Optimising an antibody Fv against a haloarchaeal phosphoesterase domain

The target was a calcineurin-like phosphoesterase domain-containing protein from Halobacteriales, possibly one domain of a longer protein. Members of this family typically use bound metal ions to cleave phosphate esters. The structures and outcomes below were all computed, not measured, and whether any of these designs really binds is unknown.

Target sequence: MVVYLIADTHLNDPYLLDKSPREFSDISEMNEVIVRNWHDTVSDSDQVLFGGDLAHSEITKQRFYDWVYELKNLQCLLRGNHDPYERSELADANLPIVESEKFSYSGFDFYCCHKYSGVPDDFDGWIIHGHHHHKRPFLDADNNRINISIDVLGYEPVSIDEVVDYIEQGDMLQERPTTQTDYSA

The site combined several loops with the faces of nearby helices. Its central loop ran from H131 to N143 and was chemically mixed: K135 and R136 were basic, P137, F138 and L139 offered nonpolar surface, and D140 and D142 were acidic. Around it lay K19, S20 and P21 on one stretch, K115, Y116 and S117 on another, and V152, Y166, G170, D171 and T178 further along the chain.

The binder was an antibody Fv, with each chain numbered sequentially from its first residue.

Starting design, VH then VL: VH: QVQLPESGPRLVKPSETLSLTCSVSGESISSSGYSWTWIRQHPGKGLEWIGNIGQYFPPLYSPSLKTRLTISIDTSKNQFYLRLNSATAADTAVYYCARYYLGYDDDDDFYDYIDVWGQGTTVTVSS VL: DIVMTQSPLSLPVTPGEPASISCRSSQSLLYDDGGNDLDWYLQKPGQSPQLLIYLASNRASGVPDRFSGSGSGTYFTLKISRVEAEDVGVYYCMQNENYPFTFGQGTKVEIK

Folding the sequences together gives this model.
Amino acid sequence: MVVYLIADTHLNDPYLLDKSPREFSDISEMNEVIVRNWHDTVSDSDQVLFGGDLAHSEITKQRFYDWVYELKNLQCLLRGNHDPYERSELADANLPIVESEKFSYSGFDFYCCHKYSGVPDDFDGWIIHGHHHHKRPFLDADNNRINISIDVLGYEPVSIDEVVDYIEQGDMLQERPTTQTDYSA
Amino acid sequence: QVQLPESGPRLVKPSETLSLTCSVSGESISSSGYSWTWIRQHPGKGLEWIGNIGQYFPPLYSPSLKTRLTISIDTSKNQFYLRLNSATAADTAVYYCARYYLGYDDDDDFYDYIDVWGQGTTVTVSS
Amino acid sequence: DIVMTQSPLSLPVTPGEPASISCRSSQSLLYDDGGNDLDWYLQKPGQSPQLLIYLASNRASGVPDRFSGSGSGTYFTLKISRVEAEDVGVYYCMQNENYPFTFGQGTKVEIK
Repeated sequence: MVVYLIADTHLNDPYLLDKSPREFSDISEMNEVIVRNWHDTVSDSDQVLFGGDLAHSEITKQRFYDWVYELKNLQCLLRGNHDPYERSELADANLPIVESEKFSYSGFDFYCCHKYSGVPDDFDGWIIHGHHHHKRPFLDADNNRINISIDVLGYEPVSIDEVVDYIEQGDMLQERPTTQTDYSA
Repeated sequence: QVQLPESGPRLVKPSETLSLTCSVSGESISSSGYSWTWIRQHPGKGLEWIGNIGQYFPPLYSPSLKTRLTISIDTSKNQFYLRLNSATAADTAVYYCARYYLGYDDDDDFYDYIDVWGQGTTVTVSS
Repeated sequence: DIVMTQSPLSLPVTPGEPASISCRSSQSLLYDDGGNDLDWYLQKPGQSPQLLIYLASNRASGVPDRFSGSGSGTYFTLKISRVEAEDVGVYYCMQNENYPFTFGQGTKVEIK
């Protein structure tokens, strides 16, 4: 069982094709590549901690359910600024929707939230966040931050083990490939 | 204090590759507070953004150039690079490298800007 | 792409007088949290550009207080309260809110 991290998929959101460096020919291709990469990465026994901004902010409740069920293995969703529904509105989804998640792994303490500004002042560990897309690096060792926006992950989830490897190796570890791979199939 | 000299061939033949190096001094290119930028200025015209790069960033390319463009970084040499394939006369310009400040406020808002510019190098594409 | 349109393109000035340059974006630069990602740069003759104003209204370090920026959304203004001879050059606005980053075409300020 592996825990994966990813945020800011923005499924079915045309704004990302118009205003961001995402290199997809249309929304259908963007959705298909993101879903395929998720399924190719996350096996049935794995879990995904989702960092927020799953889909277009004007998404209907039914379309939200459709995405949650299609992606599979969502352990919980950290509510982003474009996620319109709370857990109480989606009682049948059996998906925890929370503002933050705190855990320890491999000797590191992690605080996960969509925006890192919500992290308590007394937290002394690593922050896992989304929201910033391509505008912030995957690893910010000076501030103990990990950006899990899909835009810096090569459009696939990243494992917590890989995150720990980057934290432990620092500047000696090869950069994770962040360039979009060829999706012309 | 921070300096960003650009270097590389000043004359490039059409269809060949335009290649430039920016050598960063006075600061580490891997500092998490910055990313690194290429900008050009055509003769008698304004400024055009080419792209950004940084450690642990995907390269960010201007859409008008991206099919010919590679920007890369070498943290061990404290340098970043511009390669523009299939050069034409339209690529004649002054090329600047620059430091891109990554700013935050208390509300997770960006206030990014270009704070240090290189001196610029003129590249002419001519037969 | 967001188009940045400056006016005027040429601005002859008399030292000691005020000057004003406008920058208009084809789309709003107002971020949901209230910031405007609009910067102003000055390129003096024979020099590289230098930052004057960031986030529409914040002066960069070392920039004299005679420079001020204002505006929101799609319309922005750079003002010089009393022009000095050293203020000649080409002024550019830039947005980096949206990909790709774009500059205005420039405003050439010169002593008449």

In the starting model, VH supplied most of the contacts. In CDR-H2, Y56 paired with F138 backbone to backbone, F57 lay against K135, R136 and P137, and P58 met V152 and T178. In CDR-H3, D108 reached K115, Y116, S117 and H132, while D112 formed a salt bridge with R136. VL contributed Q27, E97, N98 and Y99, mainly around K19 and K135. This design was the first baseline.

1. The first mutant carried VH P58I, in CDR-H2. It was predicted to bind better than the baseline, and the edit was carried forward. P58 had rested against V152 and T178; I58 kept both neighbours and added H134. The larger nonpolar side chain probably filled this pocket more fully. The gain came despite the loss of two D108 contacts, its packing against Y116 and its hydrogen bond to the backbone of S117.

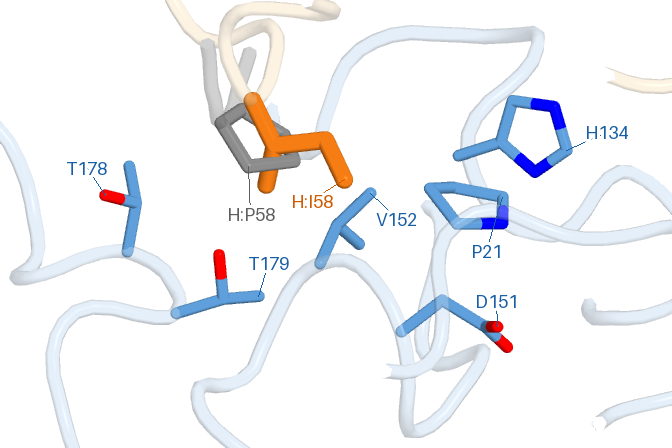
VH P58I beside target residues H134, V152 and T178, with the old side chain in gray, the new one in orange and the target's residues in blue. These views use one predicted model apiece and draw its polar contacts as dashes; some don't hold up in repeat predictions, and the text doesn't count them.

2. The next mutant changed the neighbouring CDR-H2 residue, VH P59R. The modelled interaction became far weaker, so the baseline was unchanged. P59 had made only slight contact with T178, whereas R59 formed a salt bridge with E175. Around it, however, F57 moved off R136 and P137 towards F138 and Y166, and I58 lost H134. The new charge pair probably did not repay the disturbance to neighbouring packing.

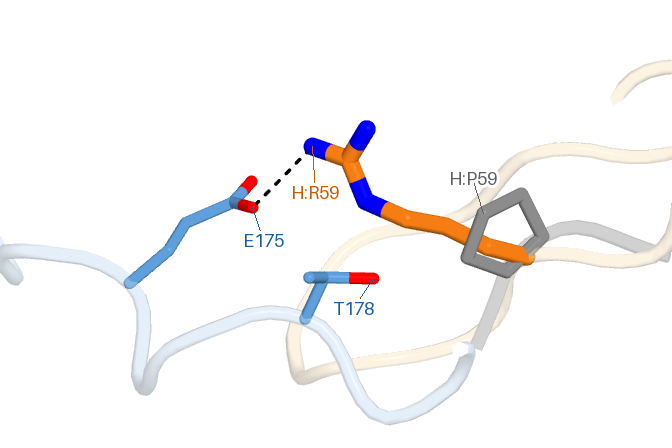
VH P59R beside target residues E175 and T178.

3. VH S32L/P59Y/L102W combined edits in CDR-H1, CDR-H2 and CDR-H3. This mutant ranked far worse, and the baseline stood. S32 had bonded to D142 and N143, P59 had lain at the edge near T178, and L102 had packed against R136. The model gave no reliable placement for the mutant, so its new contacts cannot be described. Leucine cannot replace the hydrogen bond of the serine side chain, which may have contributed, but the three effects cannot be separated.

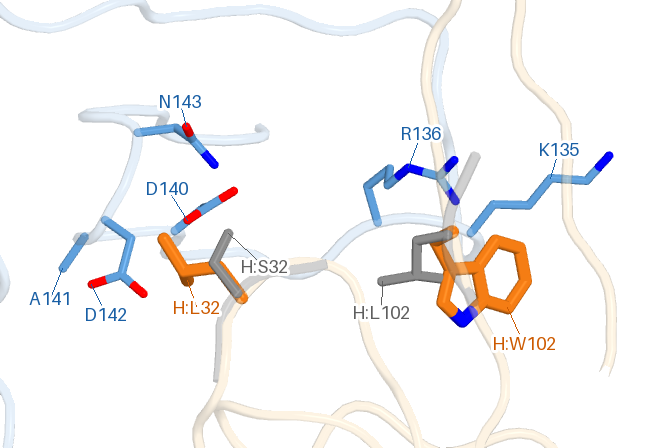
VH S32L and L102W, laid onto the earlier design's pose, near target residues R136, D140, D142 and N143.

4. VL N98L, in CDR-L3, left the predicted binding about the same, and the edit was not kept. N98 had packed against K19, while L98 made only slight contact with Y15 and K19. Elsewhere, VL D33 gained a hydrogen bond to N81. The small effect suggests that N98 contributed little to the modelled interface at this stage, so that losing its polar side chain cost little.

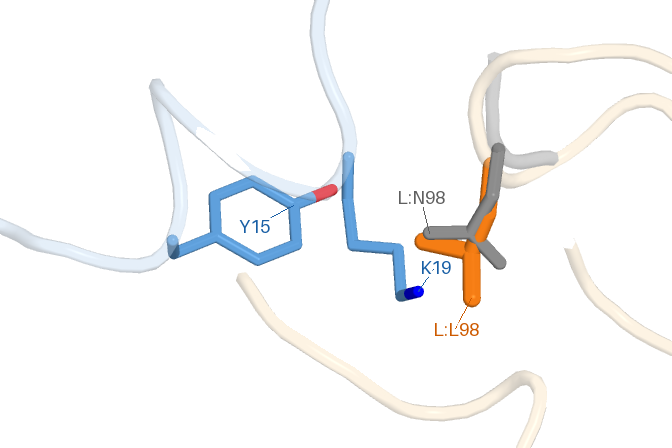
VL N98L beside target residues Y15 and K19.

5. VH S32R/D108W with VL Q27E altered CDR-H1, CDR-H3 and CDR-L1 together. It was predicted to bind far worse, and the baseline was retained. S32 had bonded to D142 and N143, D108 had formed a salt bridge with K115, and VL Q27 had bonded to K19. No dependable pose emerged for the mutant. Tryptophan at 108 removed a negative charge that had faced a lysine, a plausible part of the loss, though the other two edits may share it.

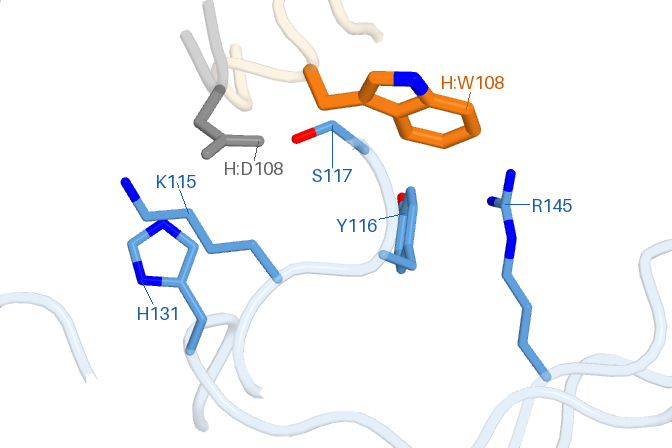
VH D108W, laid onto the earlier design's pose, near target residues K115, Y116 and S117.

6. VH F57K with VL N96H/Y99W touched CDR-H2 and CDR-L3. The modelled interaction was far weaker, and nothing was carried forward. F57 had packed against R136 and P137, and VL Y99 had paired with K19 backbone to backbone while covering S20 and P21. VL N96 had no lasting contact with the target. The mutant's own contacts could not be assigned with confidence. Lysine at 57 would bring positive charge towards R136, which may have hurt, but no single edit can be blamed.

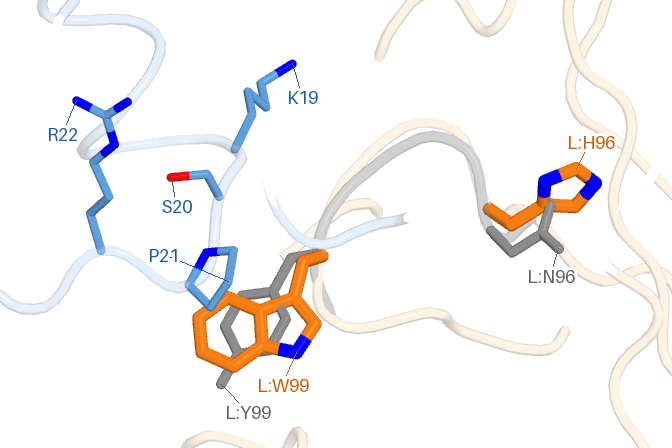
VL N96H and Y99W, laid onto the earlier design's pose, near target residues K19, S20 and P21.

7. VH Y104E/F110P with VL D32N changed two CDR-H3 residues and one in CDR-L1. This mutant ranked better and became the new baseline, with all three edits kept. Y104 had rested against Y116; E104 still did so, and added a hydrogen bond to Y116 and a salt bridge with R136. P110 kept the contacts of F110 with H132, K135 and R136. VL N32 stayed at the margin, near N81, H82 and H131. D108 also regained its contacts with Y116 and S117. Opposite charges at E104 and R136 offer a likely reason for the gain, but this mutant alone does not show which edit produced it.

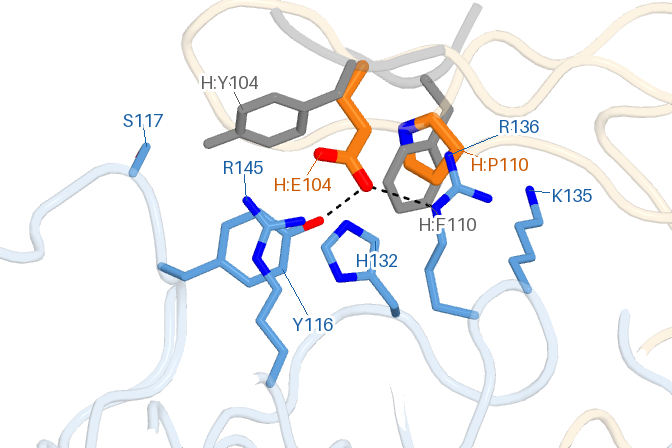
VH Y104E and F110P beside target residues Y116, H132, K135 and R136.

8. VH F57L/P59L/G103V placed three aliphatic side chains in CDR-H2 and CDR-H3. It was predicted to bind far worse, leaving the baseline in place. F57 had covered K135, R136 and P137, P59 had made no lasting contact, and the backbone of G103 had bonded to R136. The mutant had no trustworthy pose. Leucine lacks the aromatic ring that F57 set beside two basic residues, which may have mattered, but the edits came together and their shares are unknown.

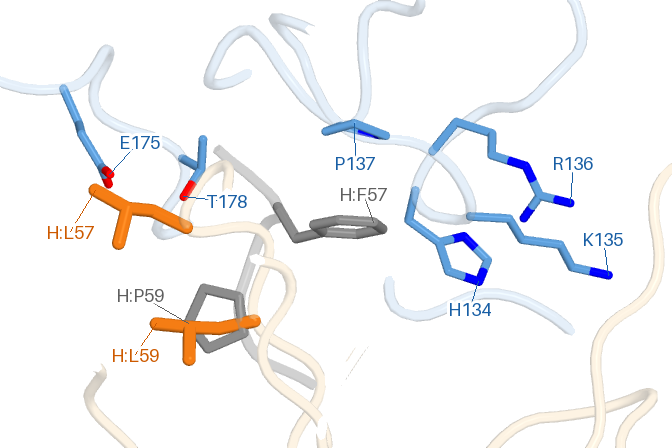
VH F57L and P59L, laid onto the earlier design's pose, near target residues K135, R136, P137 and T178.

9. VH F57V/I58P/E104I returned position 58 to its original proline and changed two other contact residues. The mutant ranked far worse, and the baseline held. V57 kept only P137, P58 kept only T178, and I104 moved to H132, giving up the hydrogen bond to Y116 and the salt bridge with R136. S32 exchanged a bond to N143 for one to D142. The likeliest common cause is lost contact: two smaller side chains and one that could no longer pair with R136. The edits cannot be ranked against one another.

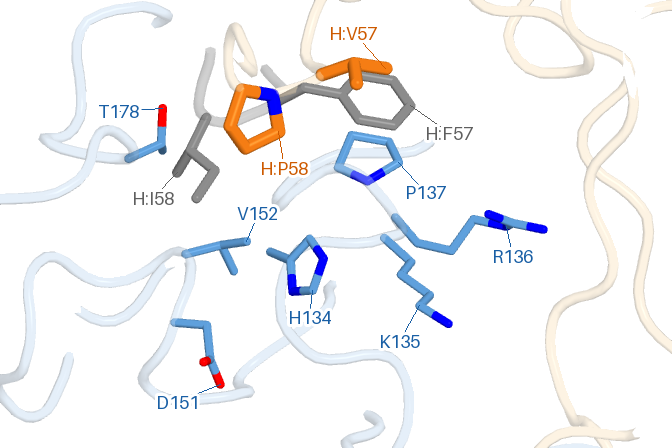
VH F57V and I58P beside target residues H134, K135, R136, P137, V152 and T178.

10. VH I58G/G103N/D106N again combined CDR-H2 with CDR-H3. Its modelled interaction was far weaker, and the baseline did not move. G58 kept only a trace of contact with T178 and lost H134 and V152. The backbone of N103 still bonded to R136, while N106 lost the slight contact that D106 had made with S117. E104 lost its bond to Y116 and lay near D140, which carries the same charge. Glycine has no side chain to fill the space left by I58, a probable contributor, though not an isolated one.

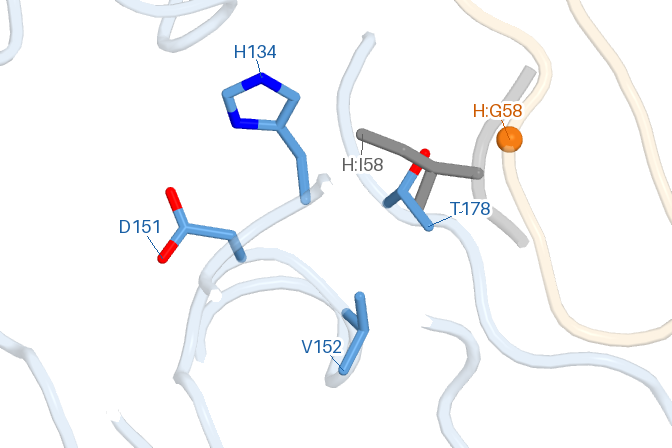
VH I58G beside target residues H134, V152 and T178.

11. VH E104K reversed the charge at one CDR-H3 position. It was predicted to bind worse, so E104 stayed in the baseline. E104 had bonded to Y116 and formed a salt bridge with R136; K104 lost both and lay close to R145, another positive charge. The D108 backbone also lost its hydrogen bond to H131. Because this was the only edit, the drop can be assigned to it, and like charges meeting in a basic area are the simplest explanation.

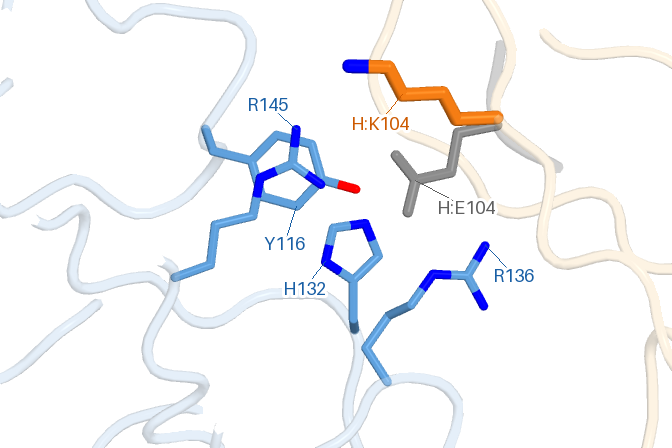
VH E104K beside target residues Y116, R136 and R145.

12. VH Y56Q/D107E with VL N98Y spanned CDR-H2, CDR-H3 and CDR-L3. The mutant ranked worse, and none of its edits was kept. Q56 held the backbone pairing with F138 and the contact with L139, but lost Y166, G170 and D171. E107 preserved the backbone bond to K115. VL Y98 packed against Y15 and K19 without the hydrogen bond that N98 had made to Y15. Glutamine has no aromatic ring to set against Y166, which may explain part of the decline, though the edits were not tested apart.

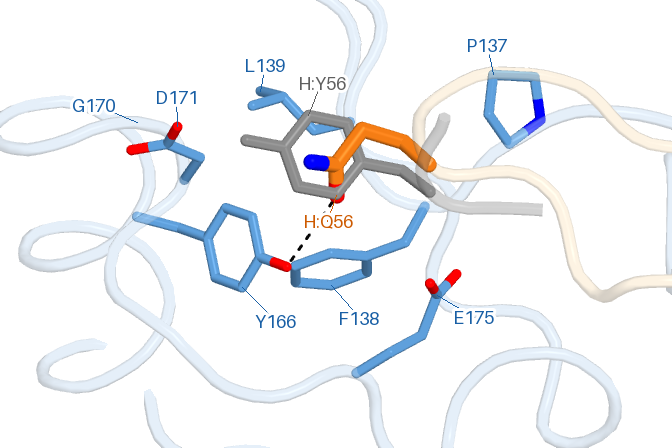
VH Y56Q beside target residues F138, L139, Y166, G170 and D171.

13. VH Q55G was a single edit in CDR-H2. Predicted binding fell far below the baseline, which therefore kept Q55. Q55 had made a hydrogen bond to D171, and glycine has no side chain with which to replace it. The mutant received no reliable pose, and one missing bond does not obviously account for so large a fall; the contacts leave the rest unexplained.

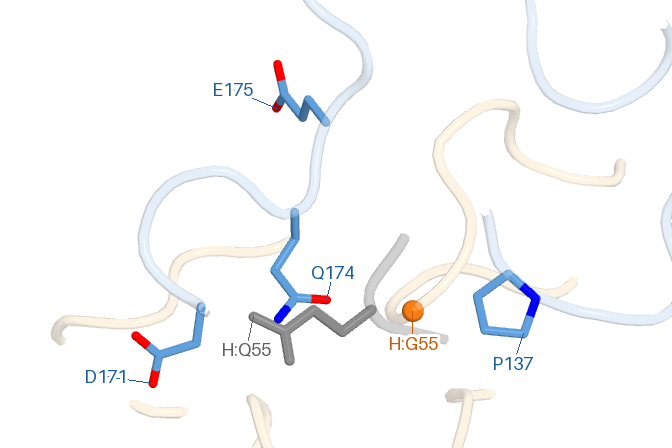
VH Q55G beside target residue D171 and its neighbours Q174 and E175.

14. VH F57W/I58R/G103I joined two CDR-H2 edits to one in CDR-H3. The modelled interaction was far weaker, and the baseline remained. W57 still covered K135, R136 and P137, and the backbone of I103 still bonded to R136. R58, however, kept T178 but lost H134 and V152, while Y56 lost its packing against Y166 and its bond to D171. A charged arginine probably suited the space beside V152 less well than isoleucine, although the other edits may also have contributed.

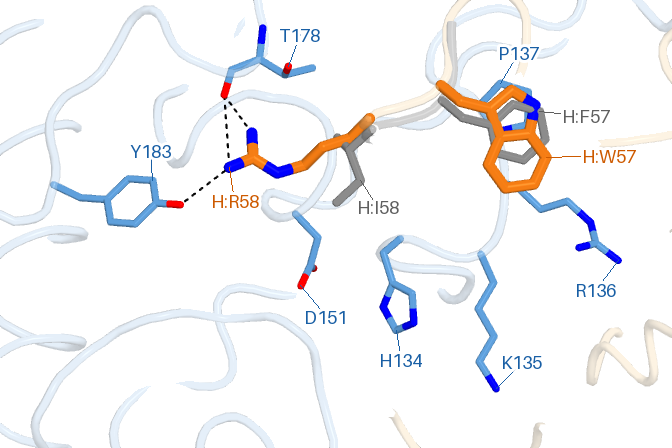
VH F57W and I58R beside target residues H134, K135, R136, P137 and T178.

15. VH Y56G removed a whole side chain from CDR-H2. It was predicted to bind worse, and Y56 was retained. G56 kept the backbone pairing with F138 but lost L139, Y166, G170 and D171, and neighbouring Q55 lost its bond to D171. With no other edit present, the decline points to the tyrosine side chain, whose bulk and polar group glycine lacks.

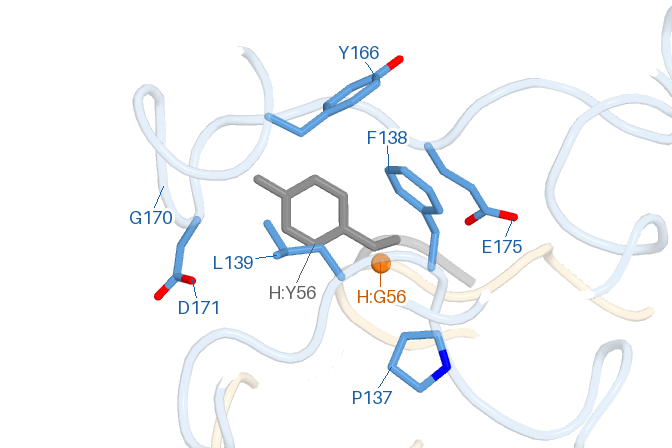
VH Y56G beside target residues F138, L139, Y166, G170 and D171.

The best design overall was the mutant from the seventh trial, carrying VH P58I/Y104E/F110P and VL D32N. It ranked far better than the starting design, and its modelled interface was confident.

Final design, VH then VL: VH: QVQLPESGPRLVKPSETLSLTCSVSGESISSSGYSWTWIRQHPGKGLEWIGNIGQYFIPLYSPSLKTRLTISIDTSKNQFYLRLNSATAADTAVYYCARYYLGEDDDDDPYDYIDVWGQGTTVTVSS VL: DIVMTQSPLSLPVTPGEPASISCRSSQSLLYNDGGNDLDWYLQKPGQSPQLLIYLASNRASGVPDRFSGSGSGTYFTLKISRVEAEDVGVYYCMQNENYPFTFGQGTKVEIK

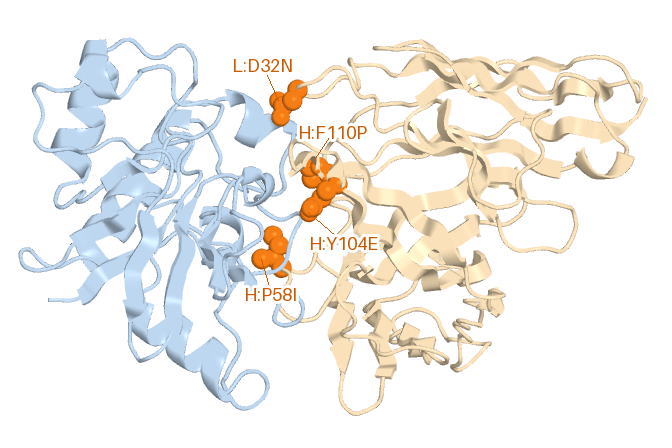
The whole final complex, with the target in pale blue, the binder in pale orange and the side chains that differ from the start as orange spheres.

What this target wants from a binder, as far as the predictions go, is a CDR-H2 that fits closely and a CDR-H3 that matches charge. At VH 58 they favour a medium-sized nonpolar side chain: isoleucine beat proline directly, and proline, glycine and arginine later appeared only in mutants that ranked far worse. At VH 56 they favour tyrosine, which reaches L139, Y166, G170 and D171; glycine alone was worse, and glutamine was worse in company. Q55 is best kept, since glycine there was costly, and so is P59, where arginine failed despite gaining a salt bridge. Phenylalanine at 57 looks well suited to K135, R136 and P137, but its replacements were always tested alongside other edits.

In CDR-H3, the predictions favour an acidic residue at 104, facing R136, and disfavour a basic one. Keeping D108 near K115 and S117, and D112 near R136, fits the same logic, although D108 was tested only in combination and D112 not at all. Glycine at 103 is a cautious choice, because every replacement came with other edits. S32, beside D140, D142 and N143, deserves similar caution. On VL, position 98 tolerated leucine in the earlier baseline, while Q27 and Y99, both near K19, changed only in mutants that fared far worse. The main things to avoid are added positive charge near R136 and R145, lost side-chain volume at 56 and 58, and any new contact that disturbs the packing of CDR-H2.